The target is IS1400 transposase B from Pseudomonadota.

Target sequence: MPEALNQSWSIDFMHDALVCGRRFRTFNVVDDFNREALAIEIDLNIPAQRVVRVLDRIVANRGYPLKMRMDNGPELISQALAQWAETMV

Starting binder: SNEEKLEKVVRYLNLFFQQGAEEALNEGLSYIDDDIARELLEKMKRHLEKIGQEGWAERVEEASKAYFASR

Predicted starting complex, target first:
Amino acid sequence: MPEALNQSWSIDFMHDALVCGRRFRTFNVVDDFNREALAIEIDLNIPAQRVVRVLDRIVANRGYPLKMRMDNGPELISQALAQWAETMV
Amino acid sequence: SNEEKLEKVVRYLNLFFQQGAEEALNEGLSYIDDDIARELLEKMKRHLEKIGQEGWAERVEEASKAYFASR
Repeated sequence: MPEALNQSWSIDFMHDALVCGRRFRTFNVVDDFNREALAIEIDLNIPAQRVVRVLDRIVANRGYPLKMRMDNGPELISQALAQWAETMV
Repeated sequence: SNEEKLEKVVRYLNLFFQQGAEEALNEGLSYIDDDIARELLEKMKRHLEKIGQEGWAERVEEASKAYFASR
């Protein structure tokens, strides 16, 4: 369990649809210590490149976490996240 | 086009979440029909509640009420 900020971040992906048939997705990053939203992103599609840019933005403001978790991400996003995590020295 | 308008809405919503600017939210919503806007905001509120972001869910609900009350 995290004991302070920036030790553990949780990443969540959700998707939904409007009655008109258009689908959208959300991407959220939360600090597990205080449940603070570090990012709330919405788009019609969220490619892996968008995820990397959001994470880099957070890191620019707060630095890297020790650990990241994602329970329900698409396979391509999970692969990009693993690759991004290798840069978390 | 309707796709182009929805892309604008999404961009303004992201600006709202990044900066807290309710004017950005209002601008984005103005590009789509009110029924679609209501549905989008309600679904965003529900998503925020699911991840424990009740403060953001309340901000979305309050902004939604203010926007539609003026119409």

All structures and binding effects here are computed, not measured.

## G52K/Q53L

What happens when the binder's loop takes G52K/Q53L? G52 has no steady contact, while Q53 touches target A37 and hydrogen-bonds to the target backbone at R35.

The mutant is predicted to stabilize the complex and becomes the baseline. L53 nestles against target V30, A37 and I40, while K52 grazes R35. Covering that hydrophobic patch probably helps, though neither replacement is tested alone.

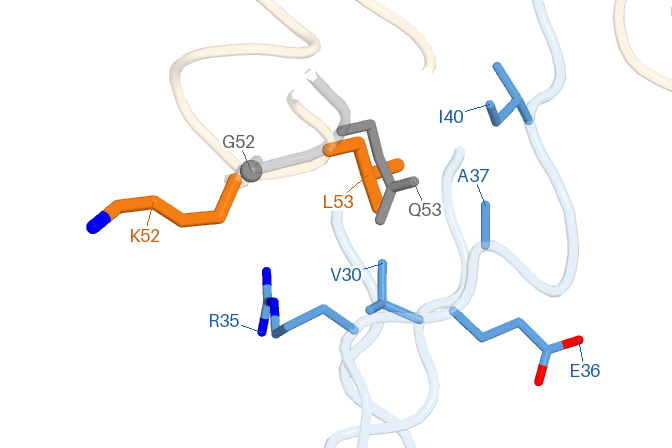
G52K/Q53L near target V30, R35, A37 and I40, with old side chains gray, new ones orange and target residues blue. Each close-up shows one of several predicted models, with close polar atoms joined by dashes; some don't hold up in repeat predictions, and the text doesn't count them.

## L40A/I51L

How does helix 3 respond to L40A/I51L? L40 rests on target L18 and F24; I51 meets target D12 and N28, with a backbone hydrogen bond to R35.

This is a predicted loss. L51 keeps those contacts and adds target M14, but A40 only brushes L18, and binder L53 leaves target I40. Alanine may be too short to cover the hydrophobic surface.

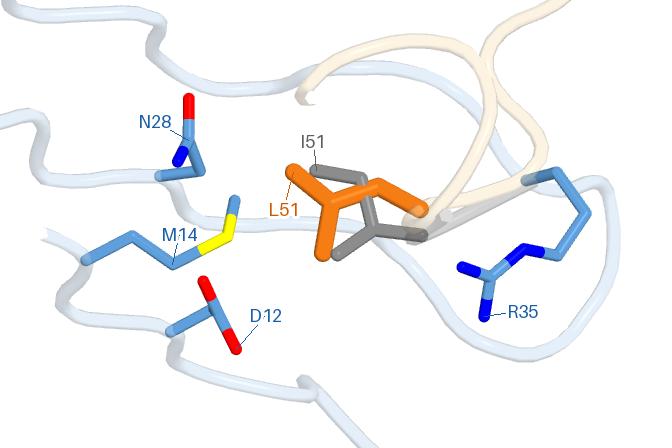
I51L beside target D12, M14, N28 and R35.

## E3N/L13Y

What about E3N/L13Y in helix 1? E3 forms a salt bridge with target R22, and L13 touches target I42.

The pair is predicted to be deleterious. N3 hydrogen-bonds to R22, and Y13 stays on I42. Either the lost charge pairing or the bulkier, more polar tyrosine could be responsible.

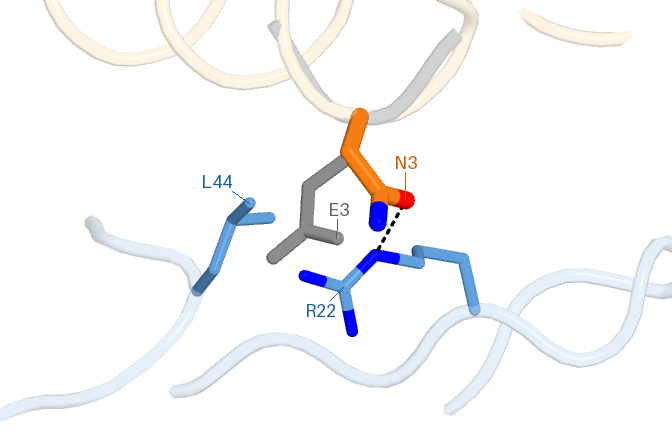
E3N with target R22 and L44.

## N14F/K43H

What do the rings of N14F/K43H do? N14 hydrogen-bonds to the target backbone at I42. K43 does likewise at A17, while lying against target F24 and salt-bridging D16.

They bring a large predicted loss. F14 touches target E41 and I42, and H43 touches L18 and hydrogen-bonds to D16. Neighboring contacts shift too, but the likeliest cost is that neither replacement bonds to the backbone of the target's strands.

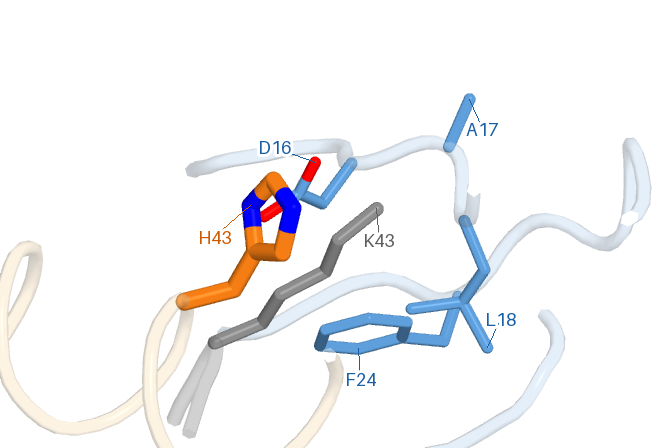
K43H among target D16, A17, L18 and F24.

## V10G/E39G

What follows when V10G/E39G removes two side chains? V10 sits against target I42 and D43; E39 contacts target L18 and V19, hydrogen-bonding to the latter's backbone.

The mutant is inferior by the score. G10 scarcely reaches I42, and G39 has no steady partner. Glycine gives up packing and probably loosens both helices.

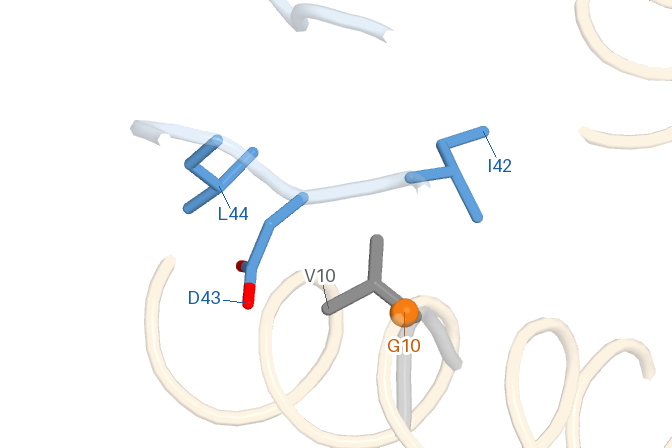
V10G near target I42, D43 and L44.

## V10E/K43F

How does V10E/K43F fare? It replaces the valine on target I42 and D43, and the lysine on target D16, A17 and F24.

It is predicted to destabilize the complex severely. No reliable bound structure emerges, so contacts cannot explain the result.

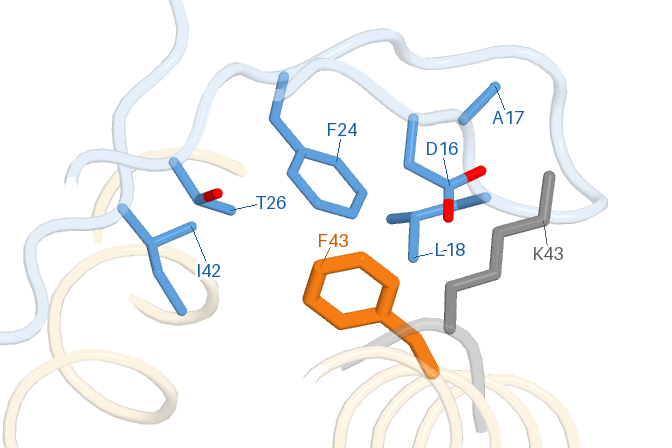
K43F with target D16, A17, L18 and F24.

## E3M/H47R

What comes of altering charges with E3M/H47R? E3 pairs with target R22, while H47, in helix 3, touches target M14 and hydrogen-bonds to D16.

A predicted gain makes this the new baseline. R47 keeps M14 and forms a salt bridge with target D12, while M3 skims target L44. Arginine's reach and charge may contribute, and the bridge to R22 appears dispensable.

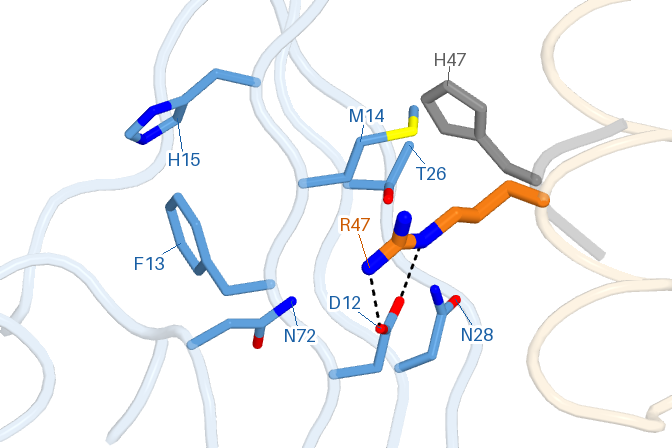
H47R near target D12, M14, T26 and N28.

## N14S/R47H

What if N14S/R47H shortens the asparagine bonded to target I42 and replaces the arginine on target D12 and M14?

The combination is predicted to be deleterious. S14 keeps the backbone hydrogen bond but loses its packing against I42, and H47 retains only M14. Either loss could matter.

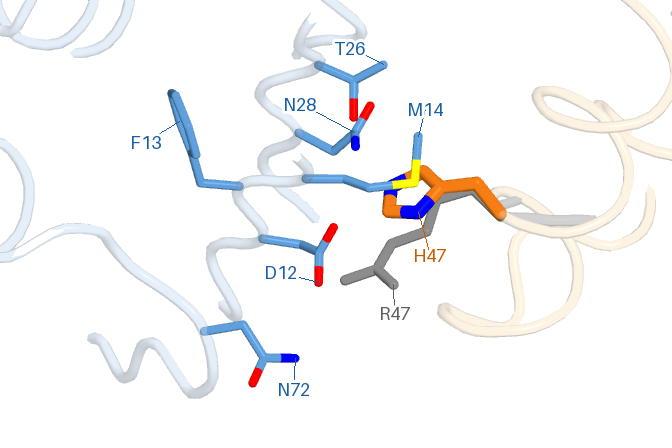
R47H beside target D12, M14, T26 and N28.

## K43G/R47H

And K43G/R47H? In the baseline, K43 engages target D16, A17 and F24, with R47 a helical turn away on D12 and M14.

Here the predicted loss is large. G43 hardly meets D16, while H47 touches M14 and hydrogen-bonds to target T26 and N28. The previous mutant shares R47H and suffers less, suggesting that stripping away the lysine is especially costly.

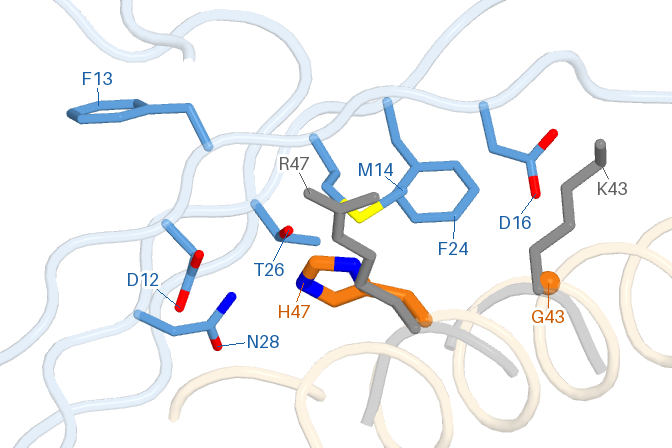
K43G/R47H with target D12, M14, D16, F24, T26 and N28.

## V10L/K43F

How does the more hydrophobic V10L/K43F compare? V10 now touches target D43, and K43 still holds D16, A17 and F24.

It is inferior by the score. L10 spreads across target F24, I42, D43 and L44, and F43 meets A17, V19 and T26. However, lysine's polar bonds vanish, binder E39 loses its bond to V19, and both E39 and L40 leave target L18. The added packing apparently cannot compensate.

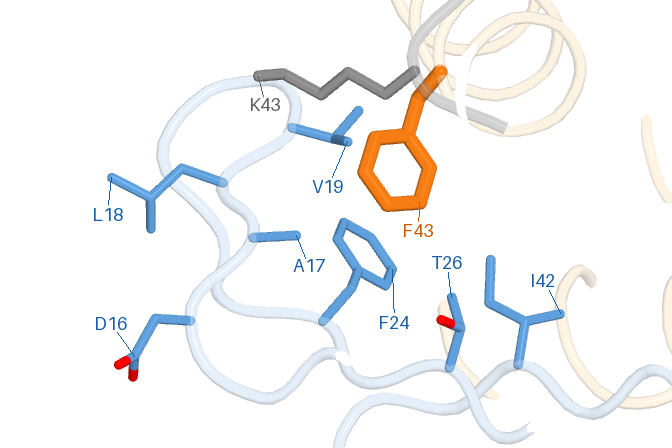
K43F among target D16, A17, V19, F24 and T26.

## N14W/K43N

What does N14W/K43N do to the binder? The outgoing residues hydrogen-bond to the target backbone at I42 and A17, respectively.

The mutant is predicted to be strongly deleterious. Its placement on the target is too uncertain to interpret, so crowding by tryptophan is only a guess.

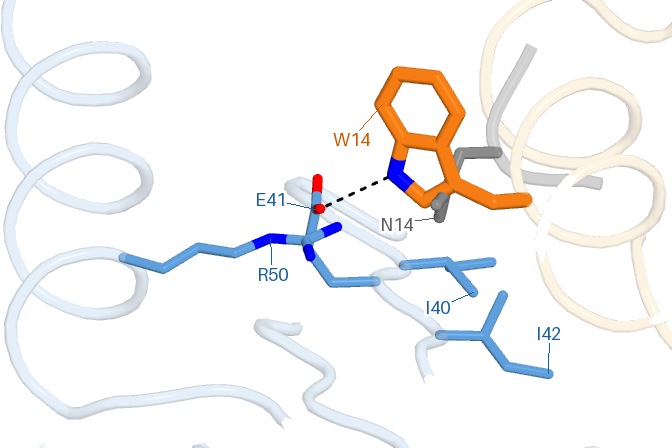
N14W near target I40, E41, I42 and R50.

## V9A/E39D

What about trimming two side chains with V9A/E39D? V9, in helix 1, has no steady target contact; E39 lies against target L18 and V19 and bonds to V19's backbone.

This is predicted to be beneficial and becomes the baseline. D39 preserves those contacts, and A9 stays off the target. Binder L6 gains target L18 and binder I36 gains C20, although K43 loses its salt bridge to D16. A shorter acid may let the helices settle closer, but an indirect contribution from A9 remains possible.

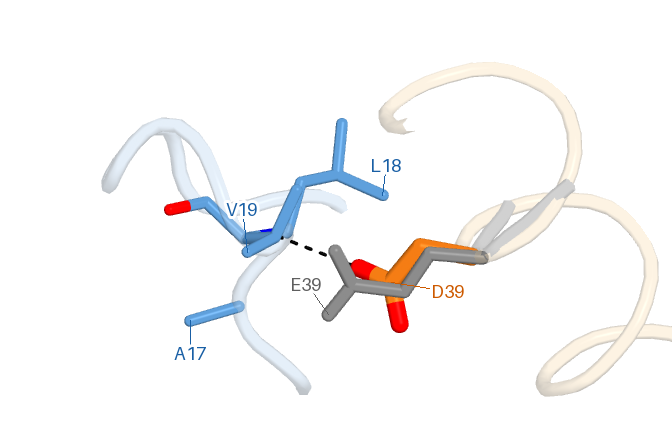
E39D beside target A17, L18 and V19.

## E7L/K43N

Where does E7L/K43N lead? E7, in helix 1, grazes target L44, while K43 touches target D16 and F24 and bonds to A17.

It leads to a predicted loss. L7 settles against L44, but N43 keeps only F24, and packing thins elsewhere, including between binder L40 and F24. Asparagine is probably too short to reach the backbone as lysine does.

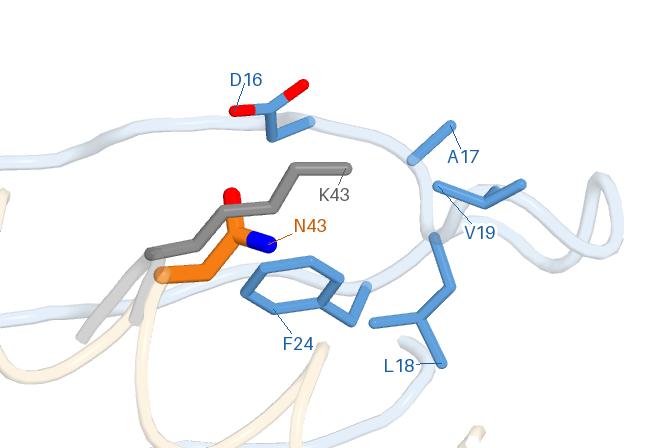
K43N with target D16, A17, L18 and F24.

## L40I/R47Y

How does helix 3 take L40I/R47Y? L40 covers target L18 and F24, and R47 pairs with target D12 while touching M14.

These replacements are predicted to destabilize the complex. Binder I40 adds target I42, and Y47 keeps M14 while hydrogen-bonding to D12 and N28. Yet binder L48 loses target I40, and I51 loses D12 and N28. The new shapes may displace the end of the helix.

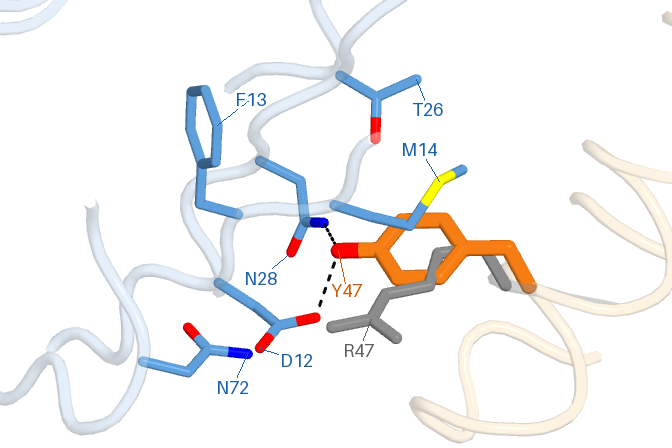
R47Y near target D12, M14, T26 and N28.

## D35E/R47Q

What changes with D35E/R47Q? D35, in helix 3, brushes target V19, and R47 contacts target D12 and M14.

The mutant is predicted to be neutral, so the baseline stands. E35 rests on V19, Q47 keeps M14 and hydrogen-bonds to target T26, and binder I51 gains M14. These contacts may offset the missing salt bridge.

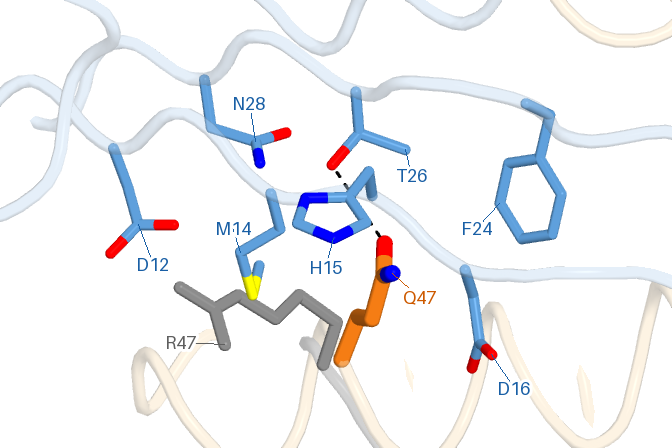
R47Q among target D12, M14, D16 and T26.

## M3Y/L53W

What do the aromatics of M3Y/L53W bring? M3 now leans on target R22, and L53 covers target V30, A37 and I40.

The result is far inferior by the score. Y3 touches R22 and L44, but W53 loses V30, and binder I51 loses both D12 and its backbone bond to R35. Tryptophan may be too large for the patch, shifting the binder, though Y3 could share the blame.

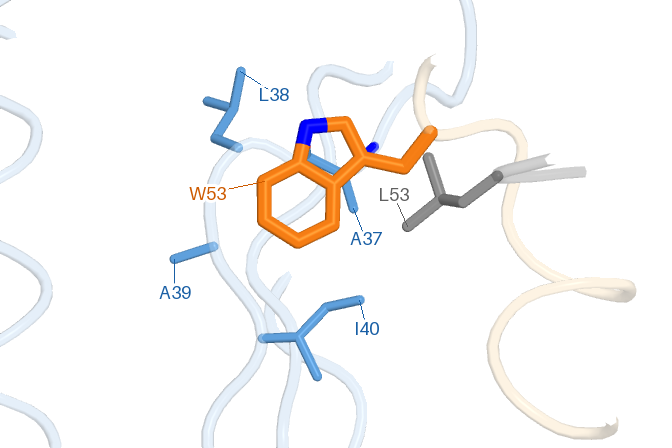
L53W near target A37, L38, A39 and I40, with the old binder laid onto the new pose.

## What the target wants

The best design carries E3M/V9A/E39D/H47R/G52K/Q53L, a large predicted gain over the start, and its interface is confidently modelled.

Final binder: SNMEKLEKAVRYLNLFFQQGAEEALNEGLSYIDDDIARDLLEKMKRRLEKIKLEGWAERVEEASKAYFASR

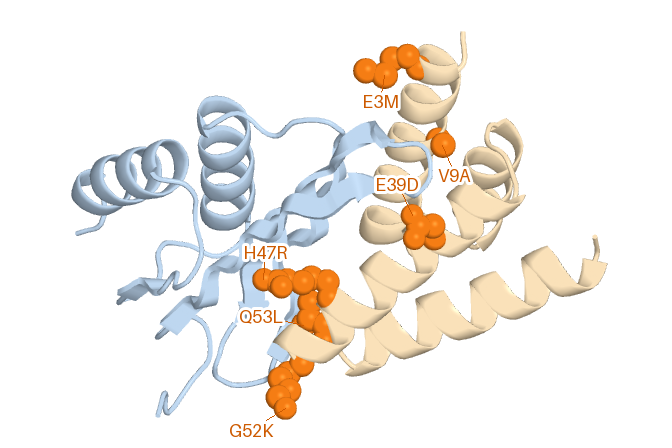
The final complex, with the target pale blue, the binder pale orange and side chains that differ from the start as orange spheres.

The predictions favor hydrophobic coverage of the target's strands: binder V10, L13, F17 and M44 around target I42, binder L40 on target L18 and F24, and binder L48 and W56 on target I40. A medium-sized hydrophobic residue at binder position 53 suits the target's V30, A37 and I40 patch.

They also favor polar side chains where the binder bonds to the target backbone: asparagine at 14, a short acid at 39 and lysine at 43. Every mutant replacing N14 or K43 is a predicted loss, though each carries a second replacement. Position 47 suits a long, flexible polar residue, either arginine or, alongside E35, glutamine.

The same predictions argue against glycine at helical contacts, alanine at 40 and bulky aromatics at 14, 43 or 53. Extra packing is no guarantee of a predicted gain when existing contacts are lost along the way.